The surface this nanobody covers on phosphoribosyl-AMP cyclohydrolase runs from the end of a helix, across strands bearing a tryptophan and a histidine, to polar loops rich in serine and charged residues.

Target sequence: MKPDFEKYSDGLVPTIVIDDNTKQVLMMAYVNEESFNLSMQTRQSWFWSRSRQELWHKGETSGNTQKIVSIDIDCDEDTLLMKVIPAGPACHTGHTSCFYRTILPEPTKEE

Starting nanobody sequence: QVQLQESGGGLVQPGGSLRLSCSASGSISVFNIMGWYRQALGKQRELVANINSKGIPLYIDSVKGRFTISRDNAKNMVYLQMNSLKPEDTAVYFCNARLIPEDYEVPSEHYWGQGTQVTVSS

Here is the predicted structure of the unmutated complex.
Amino acid sequence: MKPDFEKYSDGLVPTIVIDDNTKQVLMMAYVNEESFNLSMQTRQSWFWSRSRQELWHKGETSGNTQKIVSIDIDCDEDTLLMKVIPAGPACHTGHTSCFYRTILPEPTKEE
Amino acid sequence: QVQLQESGGGLVQPGGSLRLSCSASGSISVFNIMGWYRQALGKQRELVANINSKGIPLYIDSVKGRFTISRDNAKNMVYLQMNSLKPEDTAVYFCNARLIPEDYEVPSEHYWGQGTQVTVSS
């Protein structure tokens, strides 16, 4: 079983990354076939950087790597879920998760 | 331009050991990542091991526990100690150096050696 890299014209599959312990969503990135294979071979998350147009080993220089516990594939085989043990923050801003800003907050109690 | 030269390849029996060396014509401390790749006959070049400027290694699962990458910035050397060699480790081994620019939209620069043959056969 492998992702459907032919579904989108760029050959990329969106990938959601969650902390296996806390279940927090850490980030979303994209894989191509090569970065997916490297993720399988190293048990660390590898992506394709759209901005650099190259392979991207998460945390390669900073040390904030993501050890893969498992990779799940969705029903259409076009999206991945990586459960990871992070060595540090997932976000380049220093936040544990890239999803740290809120556009629509949860409702609060009326005073 | 930095030039990389591999050495230490050869013929070895299964279970044997080899130590590959990669010498650089200039300082390797400027490179974010040093690594070893291999290419078997009829196959694509594949990552074997990387090591960052802090000395933190990464290995593909098939070599983990058998191979050890190290770097010596003072001597401008990178090494790959290969133990418990198997026939499937037979390949040309290439040294790689990578510069990662601060501008996140600029691709990394790669420098490659010419390769050294490793053959594992009885």

Every verdict on binding here comes from a predicted score for the interface, and the structures too are computed, not measured. Residues are numbered sequentially along each chain, not by an antibody scheme.

In the starting model, the binder's framework and CDR2 lie over the helix and target W46, CDR1 and CDR2 meet the loop around target E60, and CDR3 follows target S51, R52 and E54. Each variant is made from the working design, the best so far, and judged against it.

Problem: What happens when the binder's CDR3 takes the substitutions R98K and P107D?

Solution: Predicted affinity is far lower. Binder R98 forms a salt bridge with target E60, while P107 only grazes target R52 and E54. The variant cannot be placed reliably. Lysine keeps the charge but may lack arginine's reach, although either substitution could be responsible.

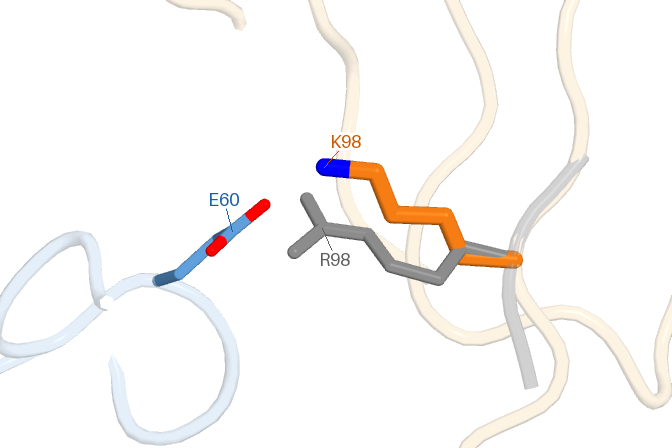
R98K is overlaid on the earlier pose beside target E60, with the old side chain gray, the new one orange and the target residue blue. Here and below, any dashes link polar atoms that lie close in one sampled model; the discussion ignores those that don't recur across predictions.

Problem: How does I33G in CDR1 fare together with P107R?

Solution: The modelled interface deteriorates sharply. Binder I33 rests against target E60, and glycine has no side chain to offer in its place. Replacing proline may also loosen CDR3, but the variant's own contacts are uncertain.

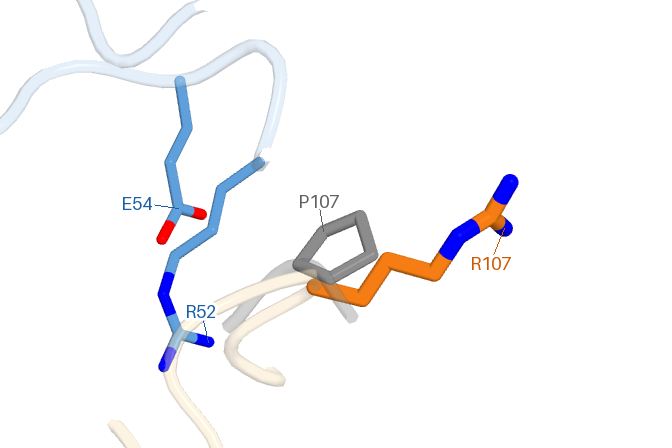
P107R is overlaid on the earlier pose near target R52 and E54.

Problem: What follows from Y104P and V106G, both in CDR3?

Solution: This variant is expected to be a much weaker binder. The backbones of binder Y104 and V106 hydrogen-bond to target S51 and R52 respectively, and the tyrosine also leans on S51. No dependable pose emerges afterward. Proline restricts a backbone and glycine frees it, so either could disturb the loop's shape.

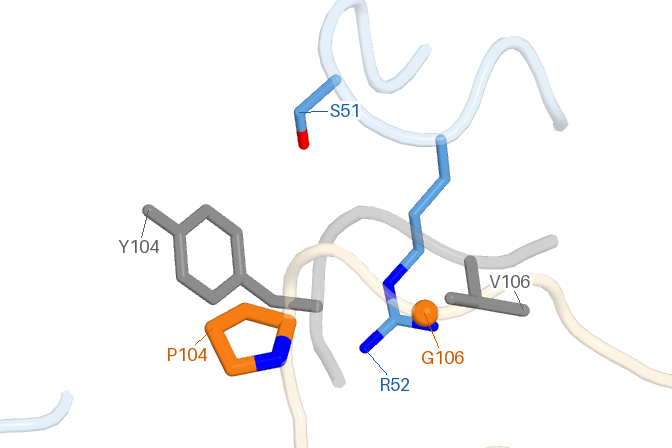
Y104P and V106G are shown with target S51 and R52.

Problem: What if CDR2 becomes more hydrophobic through N52L and K54I?

Solution: The pair is predicted to impair binding severely. Binder N52 and K54 hydrogen-bond to the backbone of target E60 and S62 respectively. The new arrangement is unresolved, but hydrocarbon side chains cannot make such bonds, which plausibly explains the loss.

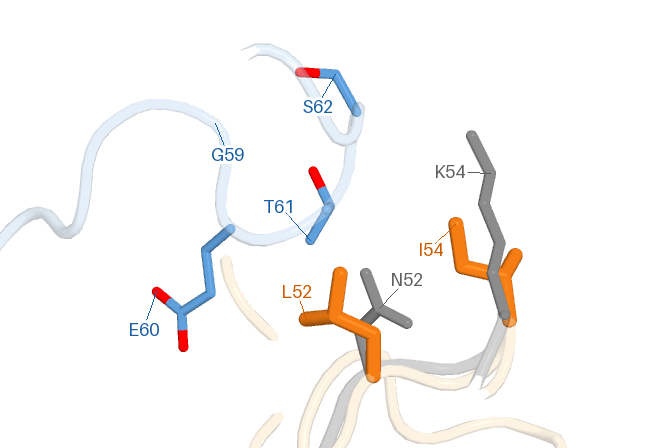
N52L and K54I are overlaid on the earlier pose beside target G59, E60, T61 and S62.

Problem: Where do L58Y in CDR2 and P107A in CDR3 lead?

Solution: The variant is far inferior by the score. Binder L58 nestles among target T42, Q44, W46 and H57. Tyrosine may be too bulky there, or CDR3 may miss its proline; the model finds no convincing fit.

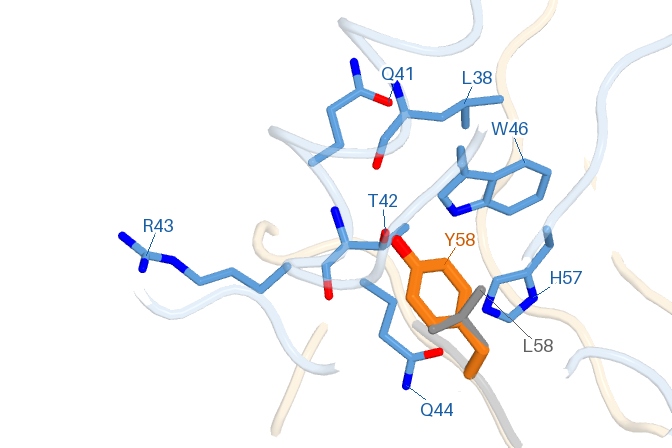
L58Y is overlaid on the earlier pose among target residues including T42, Q44, W46 and H57.

Problem: What is the effect of adding charges with N52R and S108D?

Solution: Predicted affinity is much lower. Binder S108, in CDR3, hydrogen-bonds to target E54 through both backbone and side chain. Aspartate might repel that glutamate, and arginine might overshoot the target backbone that N52 reaches, though the pose is too uncertain to tell.

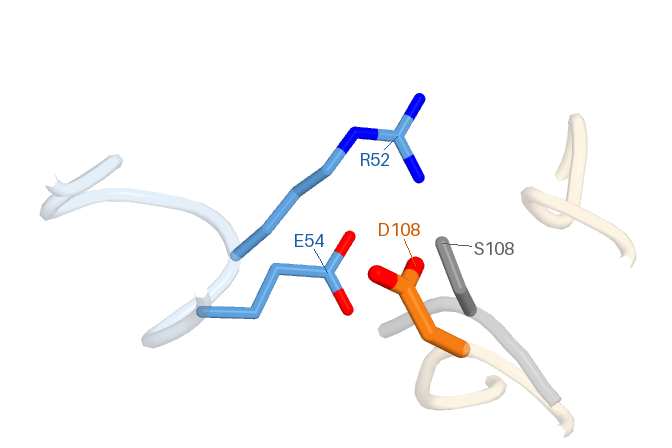
S108D is overlaid on the earlier pose near target R52 and E54.

Problem: How do the neighboring CDR3 substitutions E105T and V106I fare?

Solution: The modelled interface improves, and this variant becomes the working design. Binder T105 only brushes target S51 and R52, as the glutamate does, and I106 keeps the backbone hydrogen bond to target R52. The gains appear elsewhere: binder N52 adds a hydrogen bond to the backbone of target T61, and binder R98 adds a salt bridge with target E54. The substitutions may settle the loop a little differently, but neither can be credited alone.

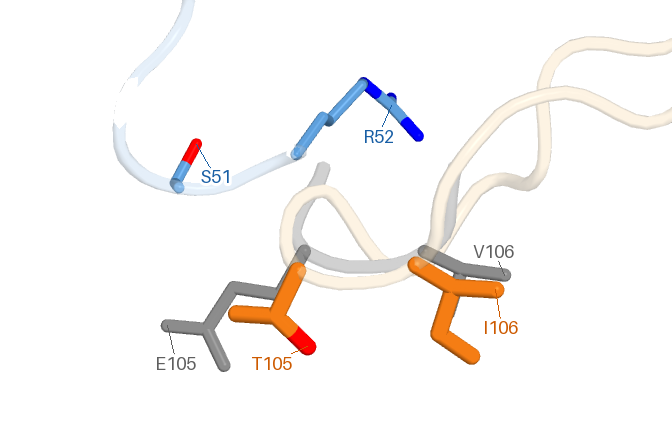
V106I and E105T are shown with target S51 and R52.

Problem: With T105 and I106 carried forward, what do L58P and Y104L do?

Solution: They are predicted to impair binding greatly. Proline probably cannot fill the place of binder L58 against target W46 and H57, and it may distort CDR2. Leucine at 104 could in principle keep the backbone bond to target S51, but there is no trustworthy pose to check.

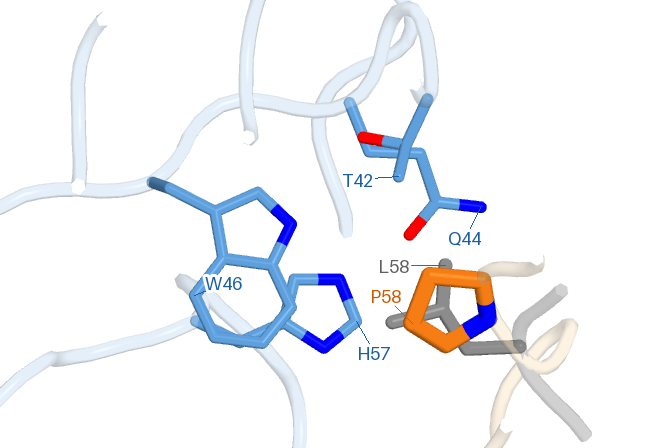
L58P is shown with target T42, Q44, W46 and H57.

Problem: What comes of the shorter side chains in L58A and R98T?

Solution: A far weaker binder is expected. Binder R98 now pairs with target E54 and E60, which neutral threonine cannot do by charge, and alanine removes most of the side chain lying against target W46. Either loss could explain why the variant finds no clear placement.

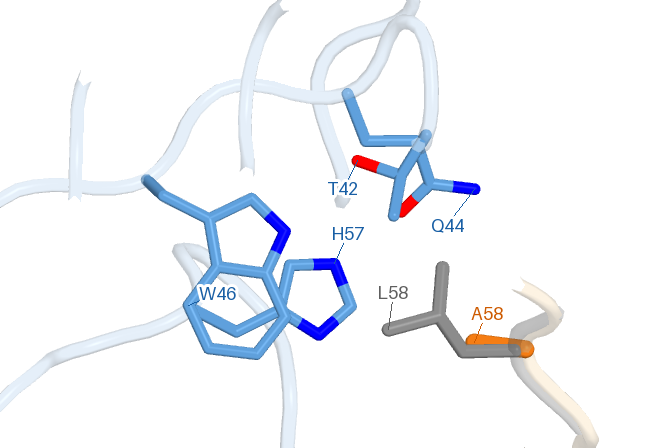
L58A is overlaid on the earlier pose among target T42, Q44, W46 and H57.

Problem: How does the design respond to P107Q and S108H?

Solution: The modelled interface deteriorates badly. Binder P107 makes only glancing contact, whereas S108 is hydrogen-bonded to target E54. The new contacts cannot be established, but histidine may crowd a spot suited to serine, and glutamine may relax the loop.

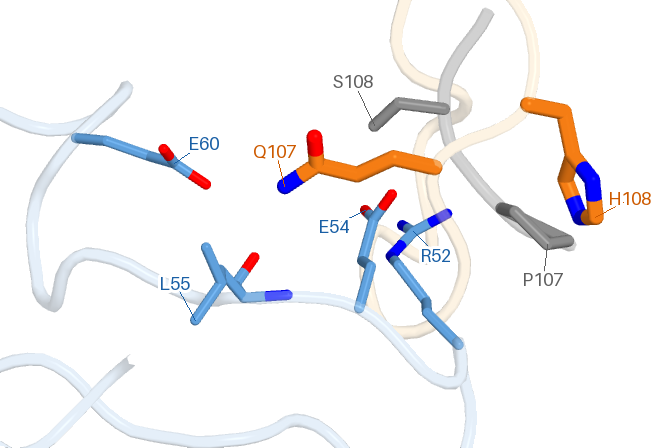
S108H and P107Q are overlaid on the earlier pose near target R52, E54, L55 and E60.

Problem: What about N52Y in CDR2 with I106Q in CDR3?

Solution: By the score, this variant is greatly inferior. Binder N52 bonds to the backbone of target E60 and T61, where a large ring may not fit. Binder I106 holds target R52 through its backbone, so any harm from glutamine may be indirect. The resulting geometry remains in doubt.

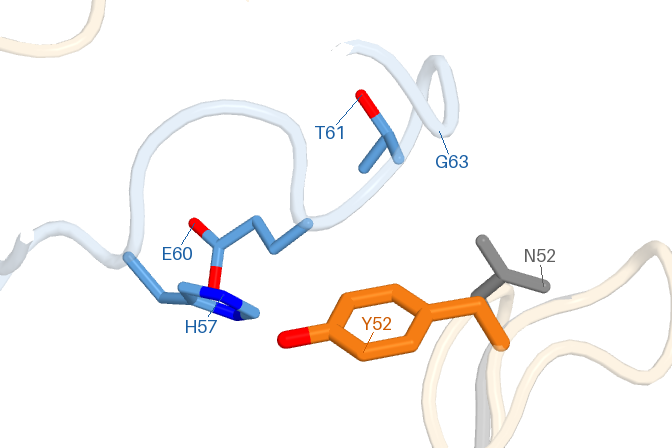
N52Y is overlaid on the earlier pose near target H57, E60, T61 and G63.

Problem: What results from trimming CDR2 with K54G and L58A?

Solution: Predicted affinity falls steeply. Glycine removes the binder side chain that reaches the backbone of target S62, and alanine offers less surface to the patch around target W46. The variant has no reliable docking position, perhaps because CDR2 loses both holds.

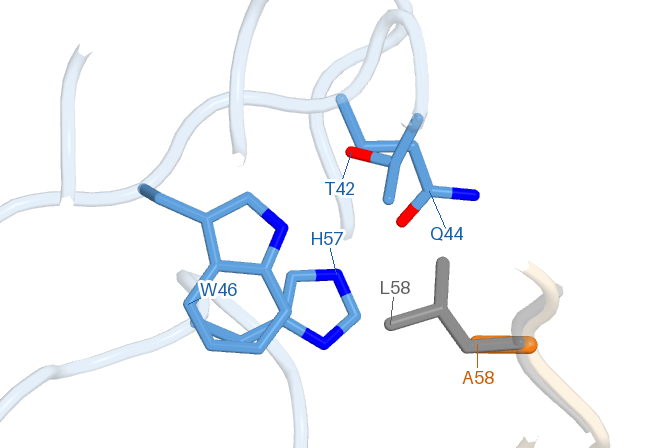
L58A is superimposed on the earlier pose beside target T42, Q44, W46 and H57.

Problem: Do N32H in CDR1 and L58F in CDR2 help or hurt?

Solution: The variant is expected to be a much weaker binder. Binder N32 scarcely meets target T61, so suspicion falls on the closely packed L58. Phenylalanine is also hydrophobic, which hints that shape matters, though a paired change and an uncertain pose leave this unproven.

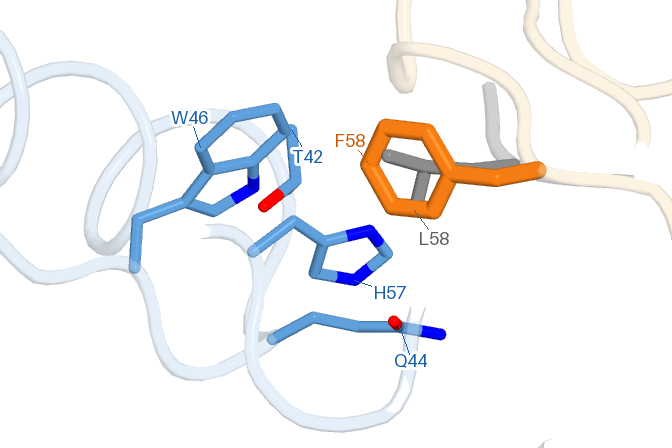
L58F is shown with target T42, Q44, W46 and H57.

Problem: What do the longer side chains of N52Q and S108K bring?

Solution: They are predicted to impair binding heavily. Glutamine keeps the amide that binder N52 presents to the target backbone, and lysine could in principle pair with target E54, yet no credible pose results. Length may matter at one or both sites as much as chemistry.

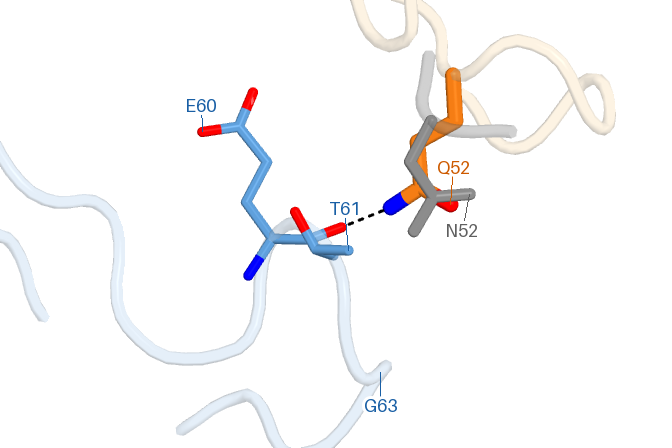
N52Q is shown with target E60, T61 and G63.

Problem: What happens with Y104D and E109Q in CDR3?

Solution: Predicted affinity is higher, and both substitutions join the working design. Binder D104 keeps the backbone hydrogen bond to target S51 while giving up tyrosine's packing there, so the ring appears dispensable. Binder position 109 has no persistent target contact before or after. Moving a negative charge toward target R52 might help, but the contacts do not explain the gain.

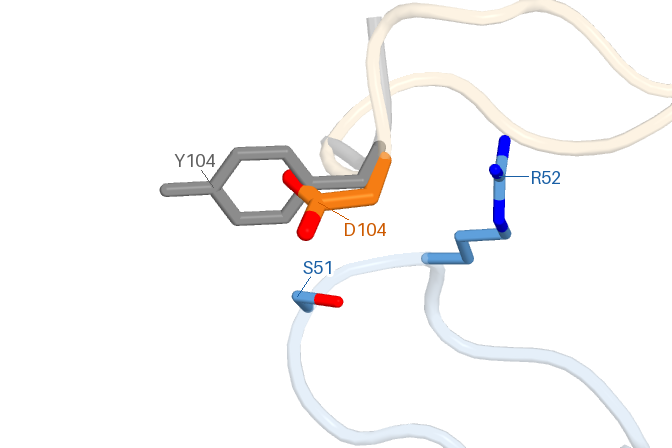
Y104D is shown with target S51 and R52.

Problem: On this background, how does L58Y fare alongside D104T?

Solution: The modelled interface deteriorates drastically. Tyrosine again replaces the binder leucine seated against target W46, and again the complex cannot be placed with confidence. The repeat points toward position 58, although threonine also removes the charge of binder D104, beside target S51.

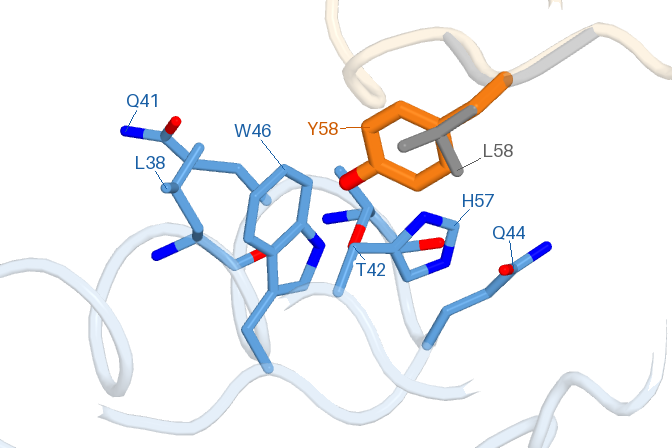
L58Y is superimposed on the earlier pose among target L38, Q41, T42, Q44, W46 and H57.

The best design overall carries Y104D, E105T, V106I and E109Q. It is far superior to the start by the score, and its interface is predicted with confidence.

Final sequence: QVQLQESGGGLVQPGGSLRLSCSASGSISVFNIMGWYRQALGKQRELVANINSKGIPLYIDSVKGRFTISRDNAKNMVYLQMNSLKPEDTAVYFCNARLIPEDDTIPSQHYWGQGTQVTVSS

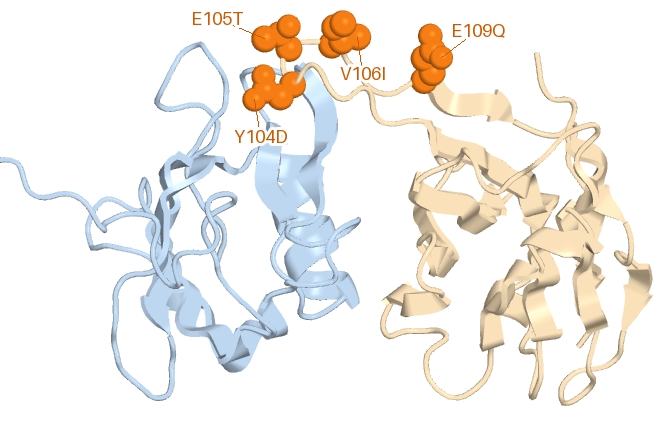
The final complex shows the target in pale blue and the binder in pale orange, with side chains that differ from the start as orange spheres.

For this target, the predictions favor moderately sized hydrophobic side chains over target W46: binder L58, and framework L47, which also meets target L38. Nearby, binder D61 and K64 hydrogen-bond to the backbone of target Q41 and T42 respectively. At the loop around target E60, they favor packing from binder I33 and hydrogen bonds from a short amide at 52 and a lysine at 54. The acidic target residues E54 and E60 are matched by binder R98, with the small hydroxyl of S108 also serving E54.

Along target S51 and R52, the binder works through the backbone of P101, D103, D104 and I106. The favored substitutions lie in or near this stretch and leave those bonds intact. The predictions argue against putting proline or glycine at 104 and 106, replacing P107, enlarging 52 or 108, shortening 98, or exchanging L58 for a smaller or aromatic residue. Because every variant pairs two substitutions, these cautions are firmest where different pairings agree, at binder positions 52, 58, 107 and 108.